# Fitting a minibinder to a YbjN domain

A surface that mixes oily and charged side chains poses a double problem: a binder must cover the hydrophobic groups without stranding the charges away from water or a partner. This site, on a YbjN domain-containing protein from Thermomonosporaceae, was such a surface, with isoleucines and phenylalanines among arginines and aspartates. All structures here were modelled, so every binding effect is a prediction.

Target sequence: MPQSGVIRPDLDRIERILERLQVASIRDTRGRLATRWQCYSLFFTFDGDGEVYAARTIYDRFFTVDDKPALRAVLDEWNRDTVGLKVYTATDDDGTVIIVSEATTHIGGGVTSEQFAATTTAWLNAAGSFHLWLGPRLFLAGLPGDPV

Starting 94-residue minibinder: GTVDLDGEPLAAFVSNGALFLFDADDNLVSFARVDLDADERSVARAVRRFARRFLRRRGVDPRGRSVPVLVSAYNANDEFVQFSLDVDLDEDDN

Each candidate was built from, and compared with, the best design so far, called the working design. Changes always refer to binder residues.

## F20M

With F20M, the predicted interface was less stable. The phenylalanine on strand 2 had touched target I58 and I98; methionine reached only I58. A flexible chain may have filled this space less well than a ring.

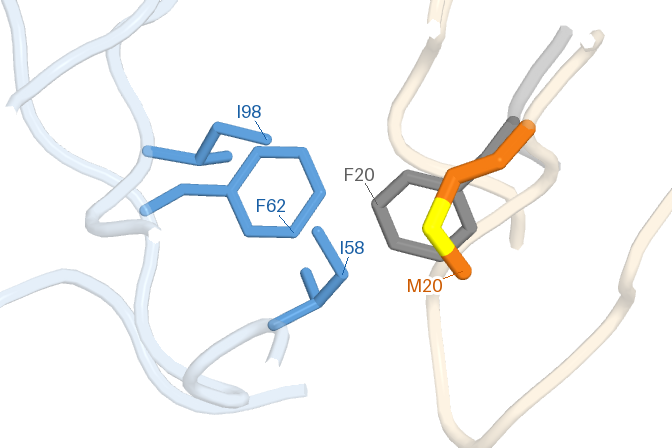
F20M near target I58, F62 and I98, with the old side chain gray, the new one orange and target residues blue. The close-ups each come from a single predicted structure, whose polar contacts are dashed; some don't hold up in repeat predictions, and the text doesn't count them.

## G1L

After G1L, modelled binding moved neither up nor down. The terminal glycine had only grazed target D93, and leucine found no lasting partner.

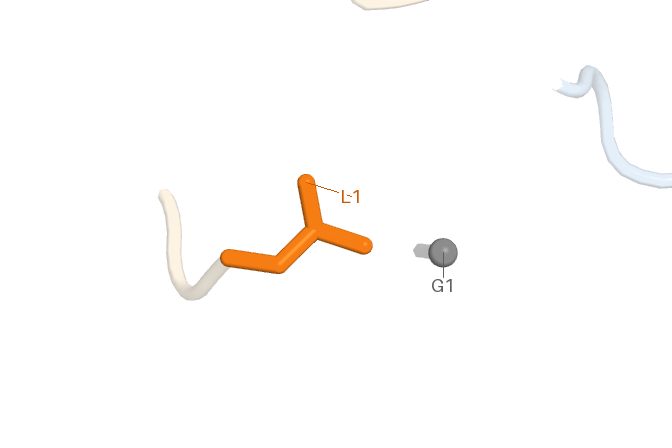
G1L, with the old binder overlaid on the new pose and no target residue close enough to draw.

## A12V+A24E+L70R

A12V+A24E+L70R greatly impaired predicted binding, leaving no reliable pose. Binder A12 and A24 had made backbone hydrogen bonds to target R32 and R30, while L70, on strand 4, lay against target I26, R27, D28 and R32. Another arginine there might have been repelled, but no change was tested alone.

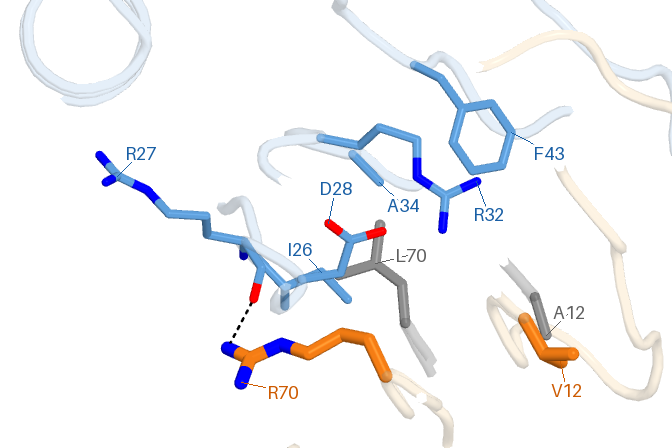
L70R and A12V near target I26, R27, D28 and R32.

## T2V+F31E+Q82Y

The candidate carrying T2V+F31E+Q82Y fell far short of the working design in the model and could not be placed confidently. Binder T2 had no stable contact, and Q82 touched target S25 and I26. F31, on strand 3, had covered target A90 to D92 and T96 to I98. Putting a charge on that largely nonpolar patch, beside an aspartate, was a plausible but unproven cause.

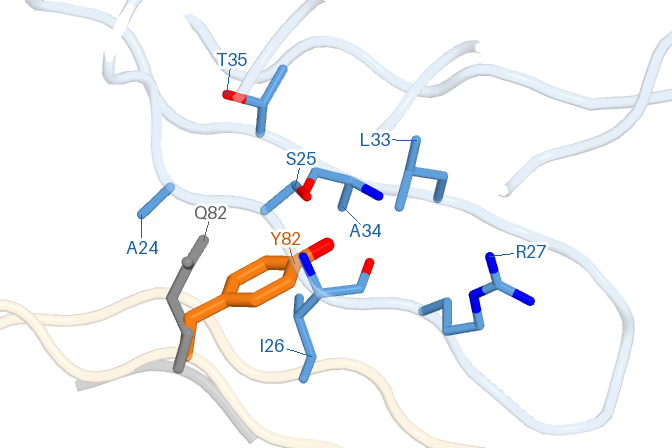
Q82Y, overlaid on the earlier pose, near target S25, I26 and R27.

## D26R

The modelled interface was less stable after D26R. The loop aspartate had formed a salt bridge with target R30, despite sitting near target D47. Arginine paired with D47 instead and bonded to the target's F46 backbone. These gains apparently did not repay the lost bridge and the hydrogen bonds lost from binder D23, S30 and D86.

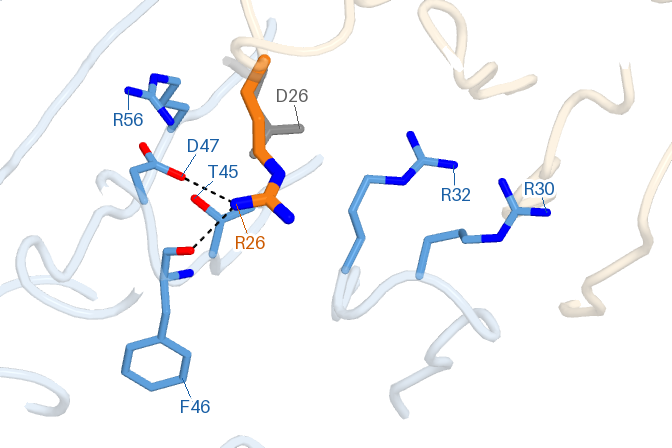
D26R among target R30, T45, F46 and D47.

## S15T

Computed binding held level after S15T. Serine, on strand 1, had brushed target R36 and S41; threonine kept the hydroxyl and still skimmed R36.

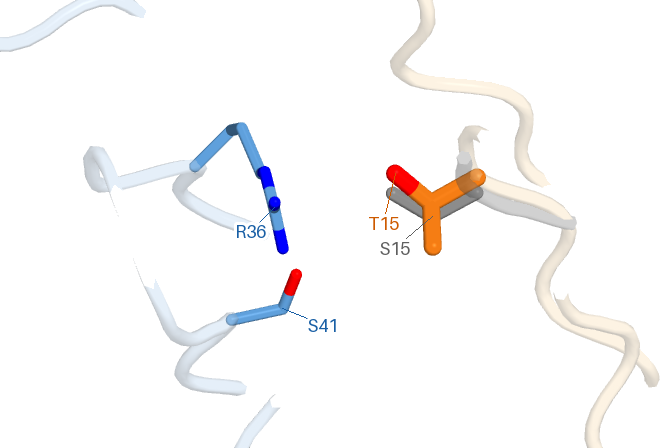
S15T beside target R36 and S41.

## F20I

F20I left predicted binding about unchanged. Like methionine, isoleucine kept target I58 and lost I98, so losing I98 could not alone explain the methionine result. Its stiffer, branched shape may have helped, as may new salt bridges from binder R53 and R57 to target D94.

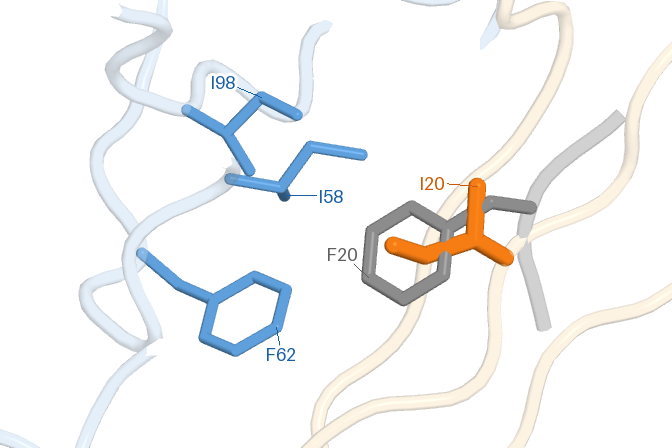
F20I near target I58, F62 and I98.

## D26P

The D26P candidate underperformed the working design in the model. Proline rested against target T45 and D47 but could not pair with R30. As with arginine, binder D23 also lost its backbone bond to R30, suggesting that the aspartate helped seat this loop.

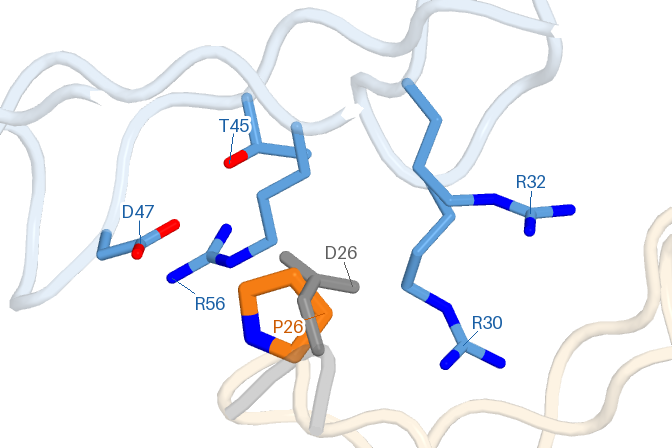
D26P among target R30, T45 and D47.

## F20Q

F20Q gave a less stable predicted interface. Glutamine retained target I58 but not I98, and a flexible, polar side chain was probably a poor cover for this hydrophobic spot.

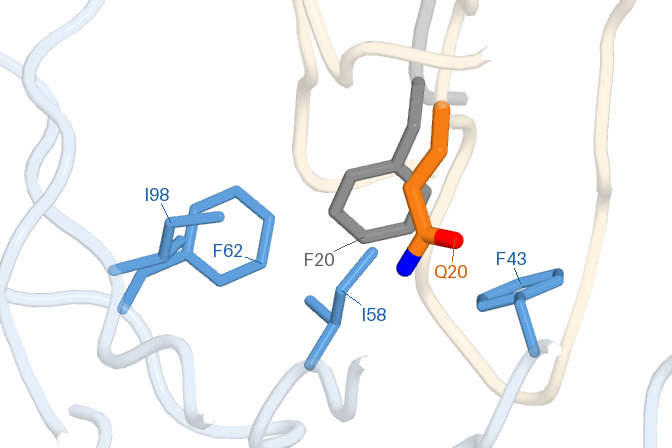
F20Q near target F43, I58, F62 and I98.

## L5F+A11S+F20Y

Modelled binding rose after L5F+A11S+F20Y, and this became the working design. Loop position 5 made no steady contact before or after. Serine 11, on strand 1, added a hydrogen bond to target R30, which alanine had only touched. Tyrosine 20 kept a ring against target I58, gave up I98 and hydrogen-bonded to target D60. Either hydroxyl could have helped by satisfying a charged neighbour, but their effects were not separated.

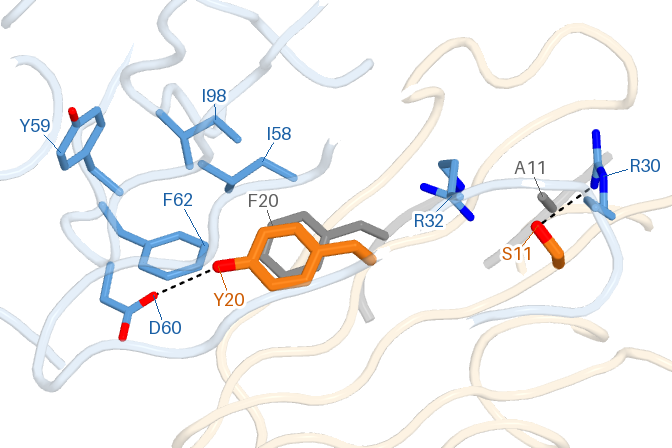
F20Y and A11S with target R30, I58 and D60.

## R33L

R33L impaired computed binding. Arginine, on strand 3, had lain against target F62 and V148; the shorter leucine reached only F62, and binder F31 lost a backbone bond to target D92. Reach may have mattered more here than hydrophobicity.

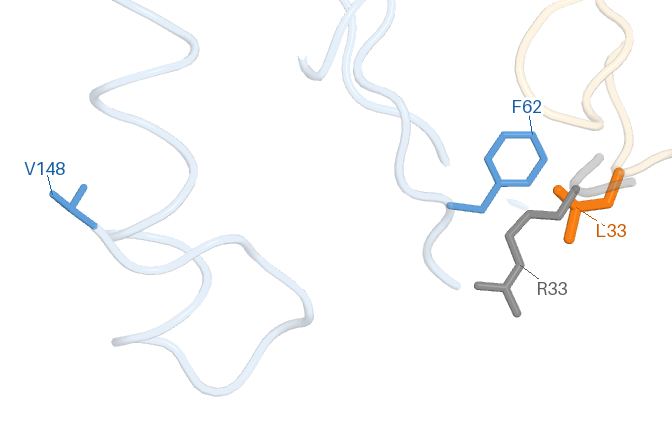
R33L beside target F62 and V148.

## Y20K+F22S+R33Q

The binder carrying Y20K+F22S+R33Q was predicted to bind far more weakly. Lysine kept target I58 but lost the hydrogen bond to target D60. Serine 22, on strand 2, scarcely reached target R32, whereas phenylalanine had contacted both R32 and I58. Glutamine 33 lost target V148. Removing both rings probably thinned the packing, though the blame could not be divided.

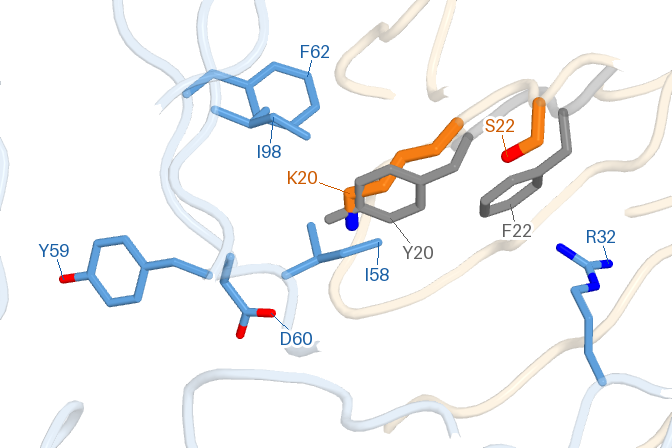
Y20K and F22S near target R32, I58 and D60.

## V60E

The predicted interface was more stable after V60E, which was carried forward. Neither valine nor glutamate at this loop position held a target contact, so local contacts did not explain the gain. The pose shifted, however: binder N16 bonded to target D60, R53 paired with target D92, and R57 met target D93, while some packing against target R36 and I26 was lost.

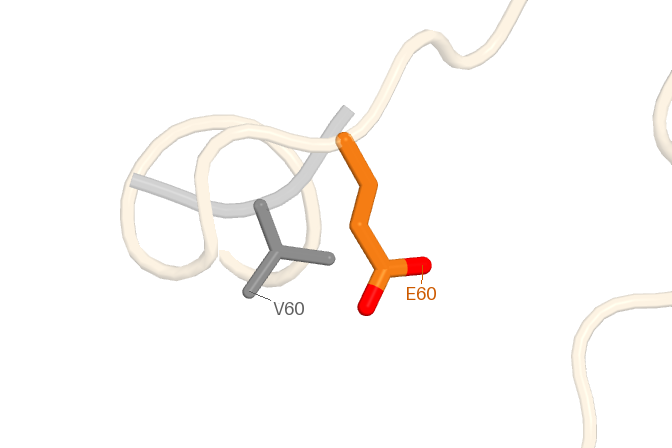
V60E, with the old binder overlaid on the new pose and no target residue within drawing range.

## Y20L+F22Y+Y74L

Modelled binding dropped steeply after Y20L+F22Y+Y74L. Leucine 20 kept target I58 and added F43, while tyrosine 22 kept target R32 and lost F43. On strand 4, leucine 74 retained target R36 but lost I26. Trading rings for leucines may have loosened the fit, but these modest contact differences did not fully explain so large a fall.

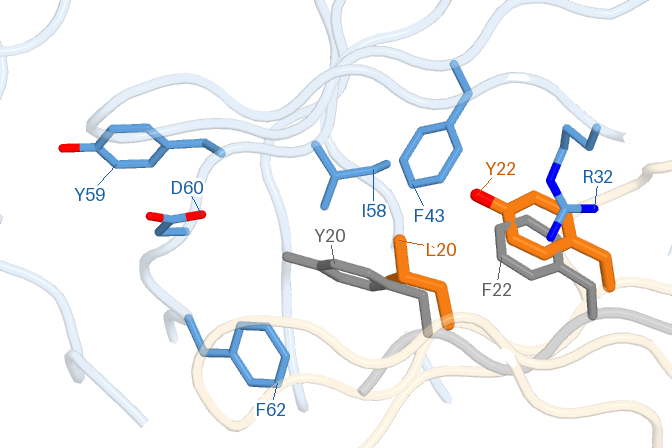
Y20L and F22Y near target R32, F43 and I58.

## F13W

F13W improved predicted binding and joined the working design. Phenylalanine, on strand 1, had contacted target I26, A34 and F43. Tryptophan kept these, extended to D28 and S41, and hydrogen-bonded to S41. Its larger ring and NH donor seemed well suited to a hydrophobic patch with a polar edge.

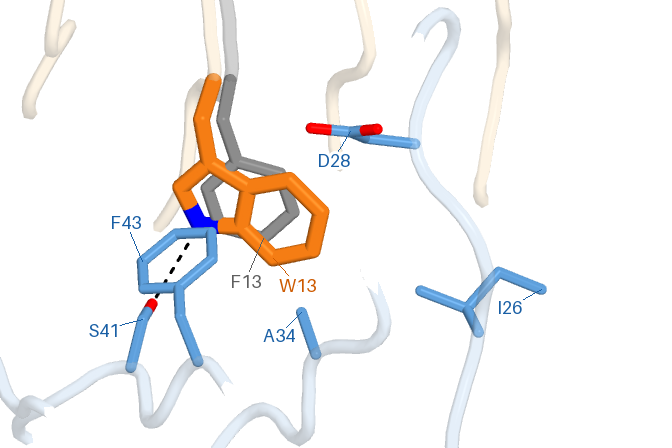
F13W among target I26, D28, A34, S41 and F43.

## A24L

The A24L candidate matched the working design in computed binding and was not kept. Both side chains merely grazed target R30, so extra bulk in this loop apparently bought nothing.

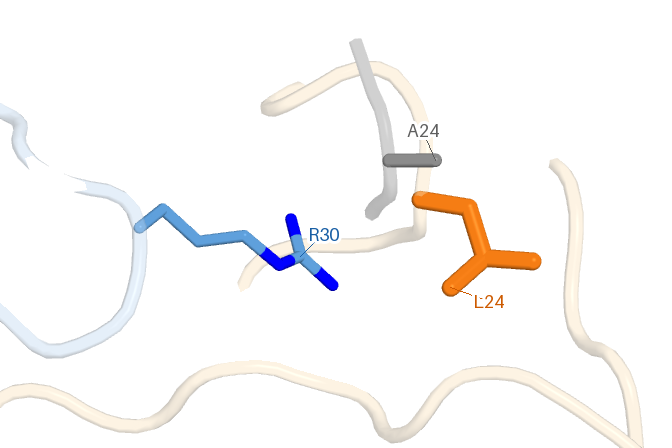
A24L beside target R30.

## What this target wants

The best design combined L5F+A11S+F20Y+V60E+F13W. Its modelled interface was confident, and its predicted binding far exceeded that of the start.

Final sequence: GTVDFDGEPLSAWVSNGALYLFDADDNLVSFARVDLDADERSVARAVRRFARRFLRRRGEDPRGRSVPVLVSAYNANDEFVQFSLDVDLDEDDN

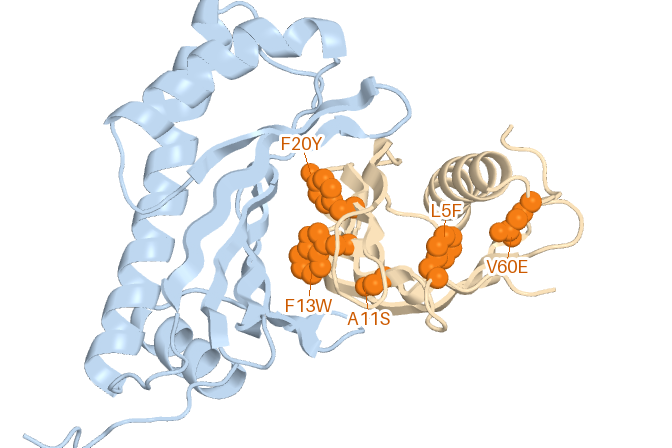
The final complex, with the target pale blue, the binder pale orange and the changed side chains as orange spheres.

The predictions favored aromatic side chains on the binder's strands: tryptophan 13 over target I26, A34 and F43, with a bond to S41; tyrosine 20 against target I58 and F62, with bonds to Y59 and D60; and phenylalanine 31 across target A90 to D92 and T96 to I98. Only tryptophan's benefit was isolated, and isoleucine had been tolerated at 20.

Around these rings, the models favored polar partners for the target's charges. Binder S15, N16 and D78 engaged target R36, and the helix arginines R49, R53 and R57 paired with target D94, D92 and D93. Aspartate was preferred at binder position 26, arginine at 33 and, without direct contact, glutamate at 60.

The predictions argued against methionine or glutamine at 20, arginine or proline at 26, and leucine at 33. Combinations that replaced binder F22, F31, L70 or Y74 also fared very poorly, although no single change could be blamed.